Binder variants against bacterial 6,7-dimethyl-8-ribityllumazine synthase

Our target is this enzyme of riboflavin biosynthesis: MSEYRPEEGSFNTGKVRIAVIAARWNAEITDGLVEGAVRAFARHNIAGDAVDVFRVPGAFELPLASQRAARTGRYDAVVALGCVIRGDTPHFDYVCSETTRGIGHVSLTEDLPVAFGLLTTDNLQQSLDRSGDSHENKGEEAALTILELLTVFKQIQGAD

Our starting design is a 64-residue minibinder: GMSNREQILQFVQLFLRVRRQMGLSADPADAERMAEEIDRELPPPADNDQIVEAYERVLPEFQQ

The predicted pose of the binder on its target:
């Protein structure tokens, strides 16, 4: 009988390369998201030069940068990280919706997992609560989503 | 296989490389010293969670 699920506390991704695209807007928050993602990757044996981090100005730039990373053929997944706090811009709602739609579009059109780690909050404290050293870190969640998805994709393909 | 210190060093190198890519303070020359300190703190066998937690405790000692 073959095992179709990853071992407890691990994922079966093999050797992978991951691009992390992080917005610079609200850098205190987004730096925390990147650190959370990298901690999660490290806990699951993604080490060495497997992760590249790229900065973009804001959340609105995440979809196109993710698409560029996907089209290089160098990465197995993308993690898109950003933070938009209500009041930062009069355009809060459509920045959030266009970023969400754009990331979904990139993932489907490039046939590549793009994890979506965009914090959309009402205030700074909510963002701080989700970008620190706890399991509430949205970047950690996005990284774990990528690892699980890559494992599931191998199962769907029947490669293992 | 790989010794505990060698395994820890690979994690520290990842974290410091990422910090540099983010534009944060990170001196790659500190990696071996950080790995030695983490190895001293963690009785073998140490798992990845323990290594990550120890890295977070040690990092401030190497910040300017």
């Amino acid at each position: 009988m073959s095992e179709y699920r990853p071992e407890e506390g691990s994922f079966n991704t093999g050797k992978v390369r991951i691009a992390v695209i992080a917005a610079r807007w609200n850098a205190e928050i987004t730096d925390g998201l990147v650190e959370g993602a990298v901690r999660a990757f490290a806990r699951h044996n993604i080490a060495g030069d497997a992760v590249d981090v790229f900065r973009v100005p804001g959340a609105f730039e995440l979809p196109l940068a993710s698409q560029r990373a996907a089209r290089t053929g160098r990465y197995d997944a993308v993690v898109a990280l950003g933070c938009v706090i209500r009041g930062d811009t009069p355009h809060f709602d459509y920045v959030c919706s266009e970023t969400t739609r754009g990331i979904g579009h990139v993932s489907l059109t490039e046939d590549l997992p793009v994890a979506f780690g965009l914090l959309t909050t009402d205030n700074l404290q909510q963002s701080l609560d989700r970008s620190g050293d706890s399991h509430e870190n949205k970047g950690e969640e996005a990284a774990l989503t990528i690892l699980e998805l890559l494992t599931v994709f191998k199962q769907i393909q029947g490669a293992d | 296989g790989m010794s505990n210190r060698e395994q820890i060093l690979q994690f520290v190198q990842l974290f410091l490389r990422v910090r540099r890519q983010m534009g944060l303070s990170a001196d790659p020359a500190d990696a071996e010293r950080m790995a030695e300190e983490i190895d001293r703190e963690l009785p073998p066998p140490a798992d990845n969670d323990q290594i990550v937690e120890a890295y977070e405790r040690v990092l401030p000692e190497f910040q300017q």

The site centres on a target helix carrying Val34, Val38 and Ala42, along with Arg39 and Arg43. A loop through Asn45, Ala47 and Gly48 leads into a strand bearing Val51, Asp52 and Val53. The binder's first helix lies against all three elements, while its third meets the arginines. Every structure and binding outcome here is computed, and none is measured. We compare each variant with the baseline, the best design up to that point.

1. With Arg17 to Lys, the binder's predicted association with the target improves. On the first helix, both side chains form a salt bridge to target Asp52 and a hydrogen bond to the Val51 backbone. Lysine trades packing against target Asp49 for a bond to its backbone, which may outweigh the nearby positive charge of the target's own Arg17. We carry Lys17 forward.

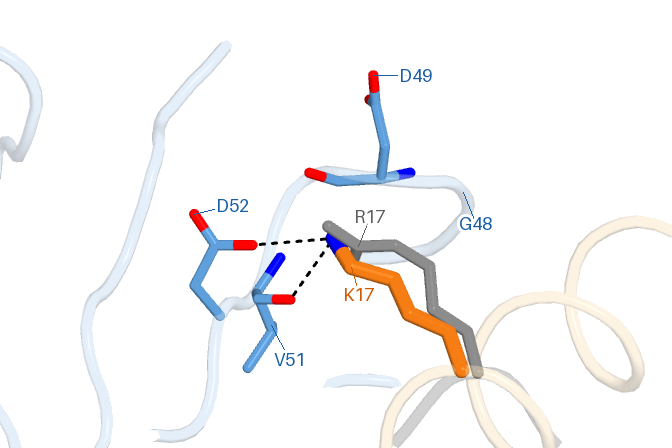
Arg17 to Lys, with the old side chain gray, the new one orange, and target Gly48, Asp49, Val51 and Asp52 blue. Each close-up shows one of several predicted models, with close polar atoms joined by dashes; only those that persist from model to model count as bonds in the text.

2. Introduce Phe11 to Met and Lys17 to Ala, and what you get is a steep decline in predicted binding. The variant has no reliable placement on the target. In the baseline, Phe11 rests against target Ala42 and Ala47, and Lys17 makes polar bonds that alanine's methyl group cannot. Either edit could be responsible, and we keep neither.

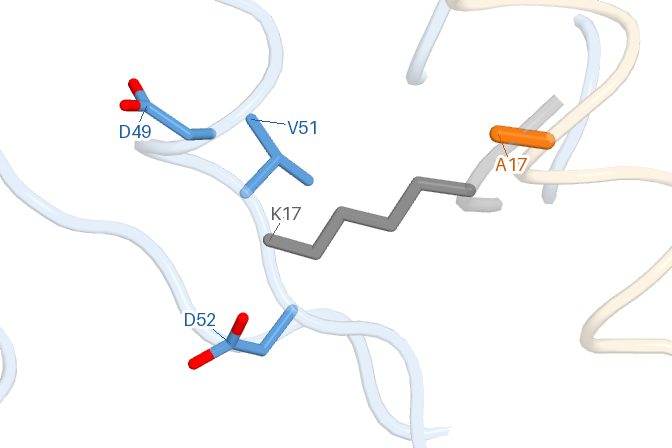
Lys17 to Ala, beside target Asp49, Val51 and Asp52.

3. The variant with Lys17 to Asn and Asp47 to Thr looks, in prediction, like a better binder than the baseline. Asparagine gives up the salt bridge and only grazes target Val51, while binder loop position 47 makes no lasting contact either way. Elsewhere, Phe11 gains packing against target Asn45, and Val18 against target Val51. Perhaps a shorter residue at 17 lets the helix settle, though we cannot separate the edits. Both join the baseline.

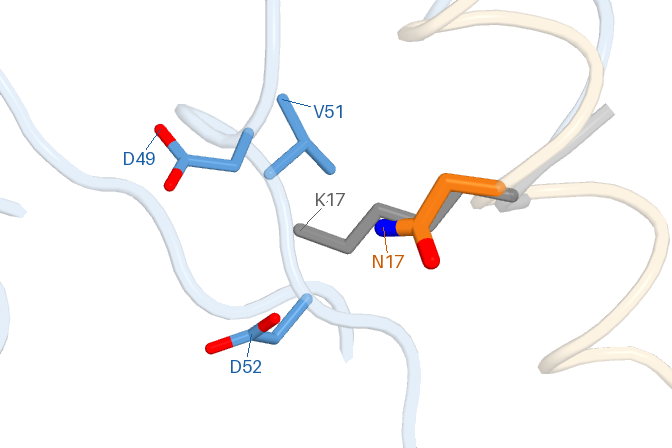
Lys17 to Asn, beside target Asp49, Val51 and Asp52.

4. For Gln10 to Ser with Asn48 to Met, the direction of predicted binding is sharply downward. No dependable pose emerges. Gln10 bonds to target Gly48 through its backbone, which serine could also do. Asn48, on the third helix, hydrogen-bonds to target Asn45 and the backbone of Ala42 and Arg43. Methionine lacks that amide, making it the likelier culprit. We drop both edits.

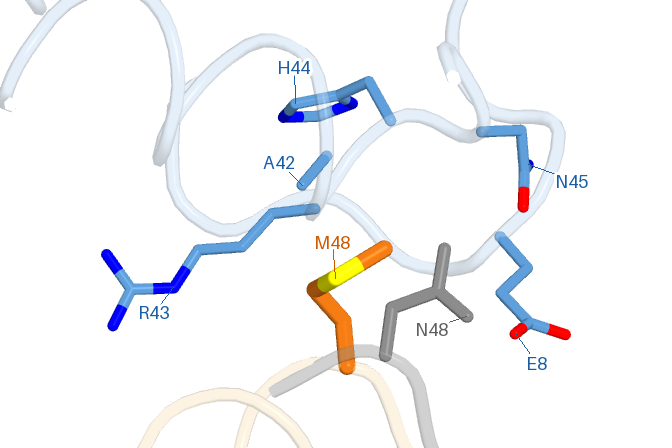
Asn48 to Met, laid onto the baseline pose among target Glu8, Ala42, Arg43, His44 and Asn45.

5. Gln7 to Met with Leu24 to Val is predicted to roughly preserve the baseline's affinity. Position 7, on the first helix, has no persistent target contact before or after. In the binder's loop, Leu24 merely brushes target Asp31 and Glu35, and valine loses that touch at little apparent cost. The baseline stays.

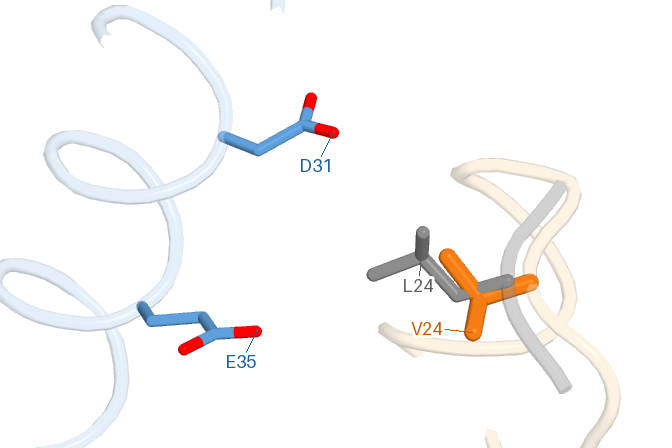
Leu24 to Val, near target Asp31 and Glu35.

6. With Met22 to Ile, the modelled association deteriorates greatly. Isoleucine still meets target Asp31 and Val34, and even adds packing with Val53 and a backbone hydrogen bond to Arg55. But earlier in the binder's first helix, Gln10, Phe11 and Leu14 lose contacts with target Gly48, Asn45 and Ala42, respectively. The branched side chain may shift the whole helix, so that local gains cost contacts elsewhere. We keep methionine.

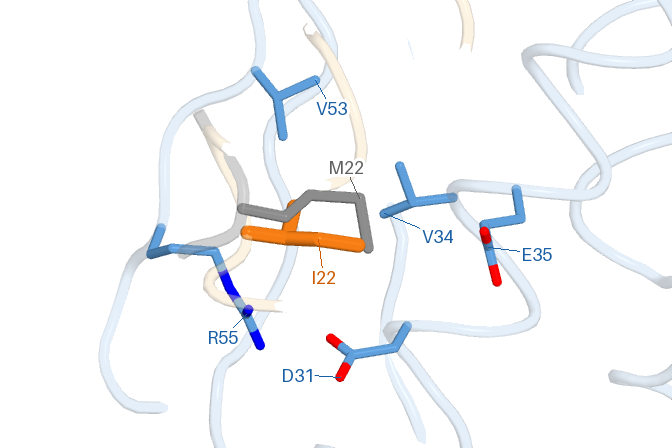
Met22 to Ile, among target Asp31, Val34, Glu35, Val53 and Arg55.

7. Introduce Ser25 to Pro, and you get no real shift in predicted binding. Neither residue engages the target steadily. Proline restricts the backbone, which this binder loop seems to tolerate without benefit, so serine remains.

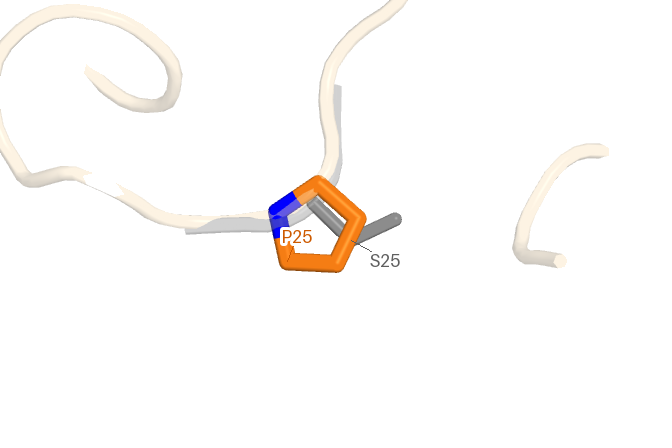
Ser25 to Pro, with no target residue close enough to draw.

8. The variant with Phe15 to Leu and Glu53 to Arg looks like a much worse binder in prediction. Its placement is uncertain. The baseline's Phe15 covers target Val38 and Ala42 from the first helix, whereas Glu53, on the third, has no regular target partner. Leucine may be too small for that nonpolar patch, although the charge reversal could also matter. Neither edit stays.

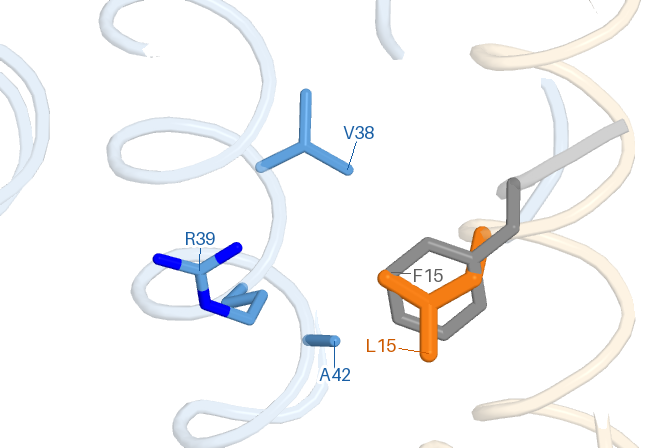
Phe15 to Leu, against target Val38, Arg39 and Ala42.

9. For Val18 to Met with Glu56 to Lys, computed binding heads steeply downward. We get no trustworthy pose, so we reason from the baseline. Val18 nestles among target Val38, Val51 and Val53, where a longer chain may not fit. Glu56, on the third helix, pairs with target Arg39, which lysine would tend to repel. We discard both edits.

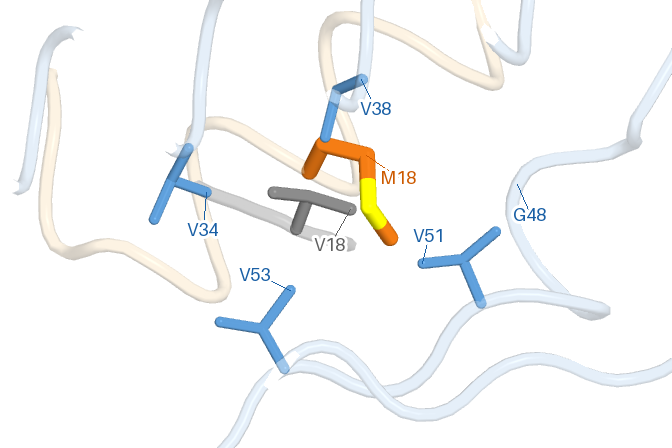
Val18 to Met, among target Val34, Val38, Gly48, Val51 and Val53.

10. Asp49 to Arg, compared with the baseline, is predicted to reduce affinity. This third-helix position lies against target Arg43 in both designs, but a salt bridge becomes a meeting of positive charges. With only one edit in play, electrostatics is the natural explanation. Aspartate stays.

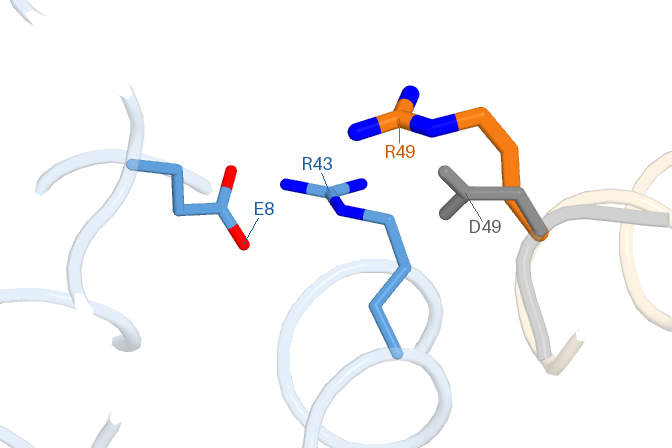
Asp49 to Arg, beside target Glu8 and Arg43.

11. With Leu14 to Thr and Leu24 to His, the predicted association weakens severely. From the first helix, Leu14 spans target Val38, Ala42, Ala47 and Val51. The smaller, polar threonine retains only Ala47 and bonds to the target's Gly48 backbone, while His24 bonds to target Asp31. Binder Gln10, Phe11 and Val18 also lose contacts. The new hydrogen bonds apparently cannot repay the lost packing, and the baseline stands.

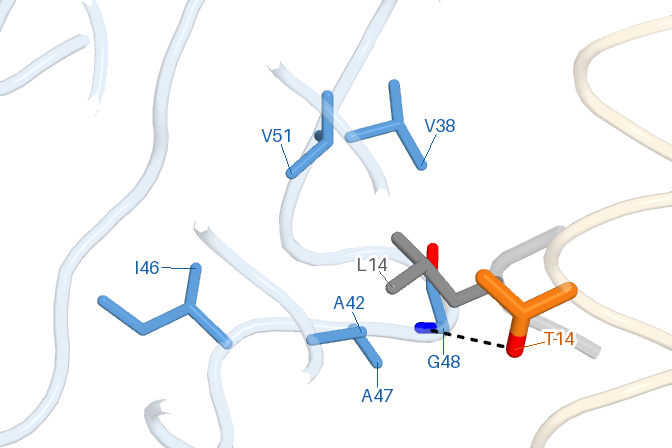
Leu14 to Thr, among target Val38, Ala42, Ala47, Gly48 and Val51.

12. Introduce Gln21 to Lys and Asn48 to His, and you get a large fall in expected binding. No convincing complex results. Gln21, on the first helix, hydrogen-bonds to target Asp52 and the Val53 backbone, and Asn48 bonds around the end of the target helix. Lysine cannot accept hydrogen bonds as an amide does, and histidine is bulkier than asparagine, so either may spoil the fit. We keep neither.

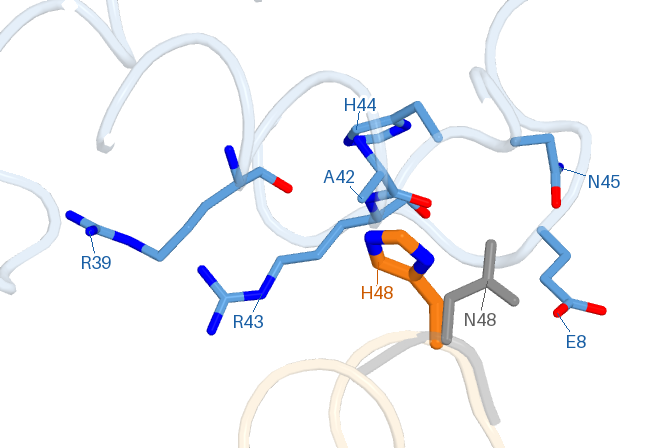
Asn48 to His, overlaid on the baseline pose near target Glu8, Ala42, Arg43 and Asn45.

13. The variant with Val18 to Phe and Val52 to Asp is modelled as a far poorer binder than the baseline. It finds no well-defined position. Phenylalanine probably crowds the target valines around binder position 18. On the third helix, Val52 leans on target Arg39, and aspartate offers an opposite charge but sacrifices nonpolar surface. We cannot divide the blame, and both valines stay.

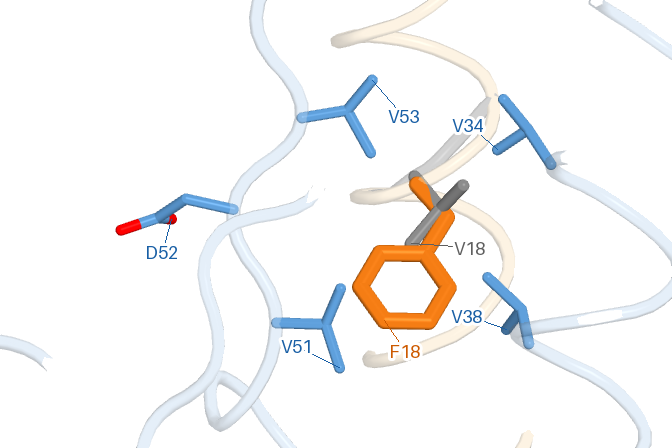
Val18 to Phe, laid onto the baseline pose among target Val34, Val38, Val51 and Val53.

14. For Asn17 to Asp with Arg19 to Glu, the predicted direction of binding is strongly downward. The bound arrangement is unresolved. The baseline residues only skim target Val51 and Glu35, respectively, so lost contacts explain little. More plausibly, the added negative charge on the first helix is unwelcome near target Glu35 and Asp52. Both edits are dropped.

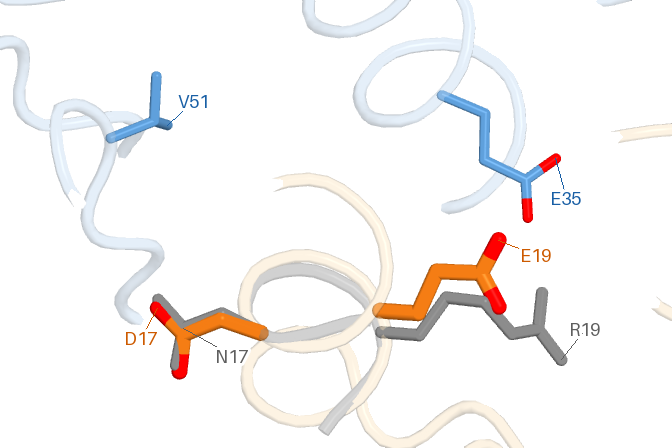
Asn17 to Asp and Arg19 to Glu, overlaid on the baseline pose with target Glu35 and Val51.

15. Phe11 to Tyr with Asp49 to Leu is predicted to leave affinity about where it is. Tyrosine preserves the ring's packing against target Ala42, Asn45 and Ala47 and adds a hydrogen bond to Asn45. Leucine forfeits the salt bridge and scarcely reaches target Arg43. A gain may cancel a loss, or both may be small. The baseline is unchanged.

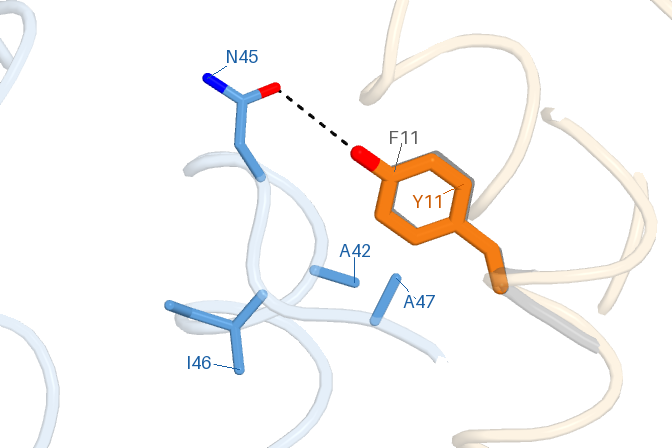
Phe11 to Tyr, beside target Ala42, Asn45, Ile46 and Ala47.

16. With Phe11 to Ile and Gln21 to Leu, the computed association seems to hold. Isoleucine keeps only a light touch on target Ala42, suggesting that the ring is dispensable. Leucine exchanges glutamine's hydrogen bonds for packing along target Asp52 and Val53, which may compensate. Neither edit enters the baseline here.

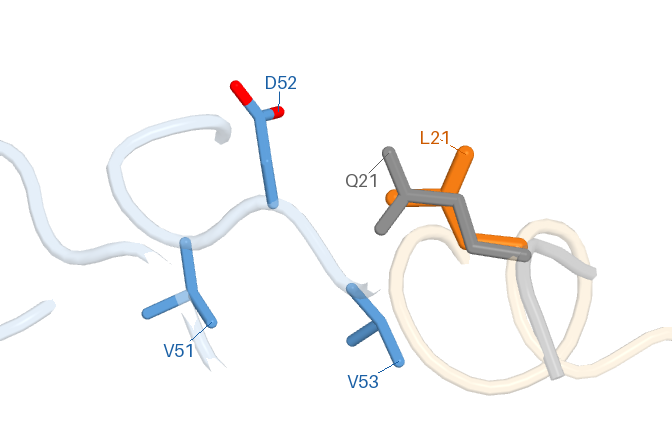
Gln21 to Leu, along target Val51, Asp52 and Val53.

17. Introduce Gln21 to Val, and what you get is a major decline in predicted binding. There is no credible pose to inspect. Valine cannot make glutamine's bonds to target Asp52 and Val53, but neither can leucine, which is tolerated alongside Ile11. Valine's shorter reach, or its branching next to the helix backbone, is therefore the likelier problem. Glutamine stays.

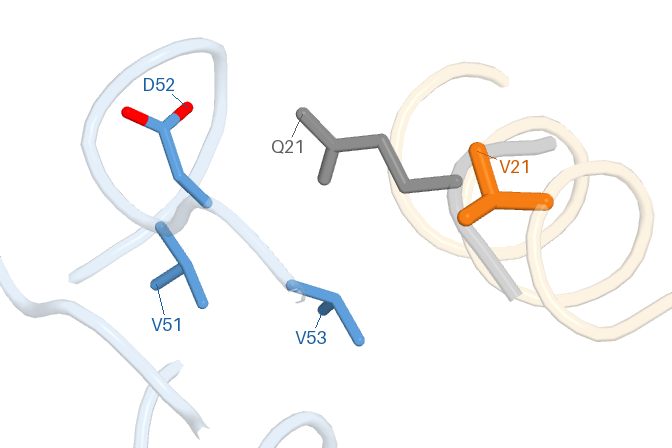
Gln21 to Val, along target Val51, Asp52 and Val53.

18. The variant with Asn17 to Arg and Gln63 to Asn looks far weaker than the baseline in prediction. Arginine recovers the salt bridge to target Asp52 and bonds to the Gly48 and Val51 backbone. Yet binder Phe11, Leu14 and Val18 lose packing against target Asn45, Ala42 and Val51, respectively. Position 63, in the binder's tail, makes no stable contact either way, so we suspect that the long arginine unseats the helix. We keep neither edit.

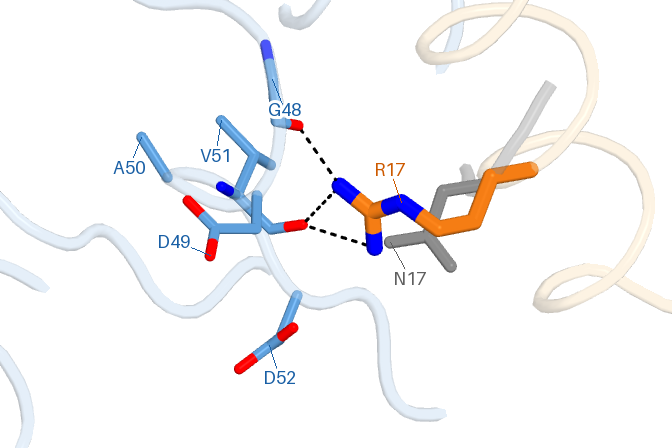
Asn17 to Arg, beside target Gly48, Asp49, Ala50, Val51 and Asp52.

19. For Asn4 to Gln with Phe11 to Ile, the direction of predicted binding is upward. Position 4, early in the first helix, has no consistent target contact before or after, and Ile11 only brushes target Ala42 and Ala47, where the ring sits firmly. Meanwhile, Asn17 gains a bond to the target's Gly48 backbone, and Gln21 swaps its bond to target Asp52 for one to the Val51 backbone. The helix may sit better, but Ile11 brings no net gain alongside Leu21, so we cannot credit it alone. Both edits are carried forward.

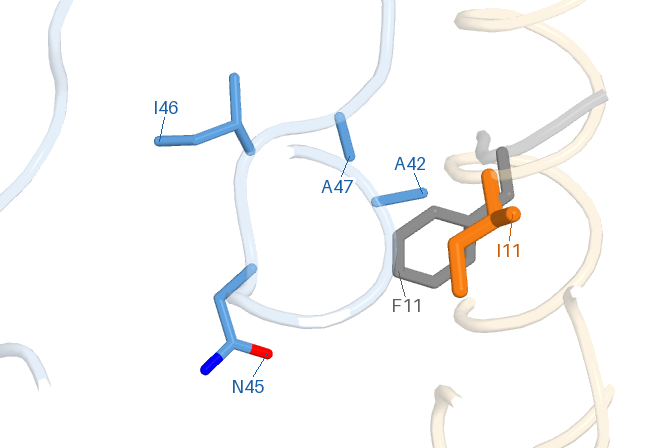
Phe11 to Ile, beside target Ala42, Asn45, Ile46 and Ala47.

That variant is the best overall, and its predicted binding is far better than the start's. It carries Asn4 to Gln, Phe11 to Ile, Arg17 to Asn and Asp47 to Thr.

Here is its sequence: GMSQREQILQIVQLFLNVRRQMGLSADPADAERMAEEIDRELPPPATNDQIVEAYERVLPEFQQ

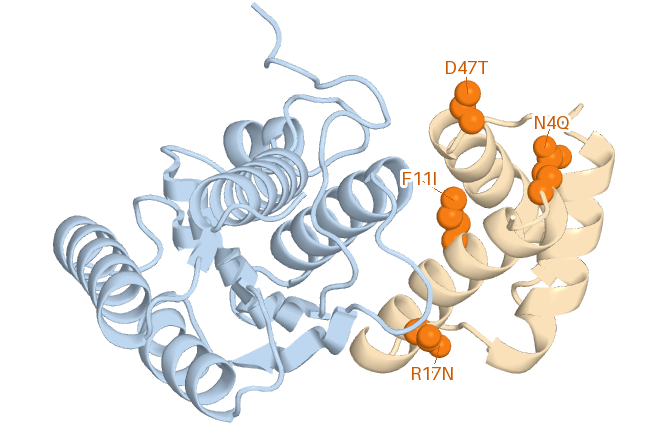
The final complex, with the target pale blue, the binder pale orange and side chains that differ from the start as orange spheres.

So what does this target want? The predictions favor a nonpolar face on the binder's first helix: Leu14 and Phe15 over target Val38 and Ala42, a compact Val18 among the target's valines, and a flexible Met22 by target Val34. Beside that face, they favor neutral amides that bond to the target's backbone, a short Asn17 and a longer Gln21. Position 11 is more forgiving, and 21 can apparently take leucine.

On the third helix, they favor Asn48 bonding at the end of the target helix, a nonpolar Val52, and acidic Asp49 and Glu56 facing target Arg43 and Arg39. Several of these preferences rest on paired edits and remain inferences.

The predictions argue most directly against valine at 21, isoleucine at 22 and arginine at 49. Less directly, they disfavor shrinking 14 or 15, enlarging 18, replacing Asn48, putting arginine at 17, or making 17 and 19 acidic together. Above all, they favor keeping the whole first helix seated over adding a salt bridge or hydrogen bond at one spot.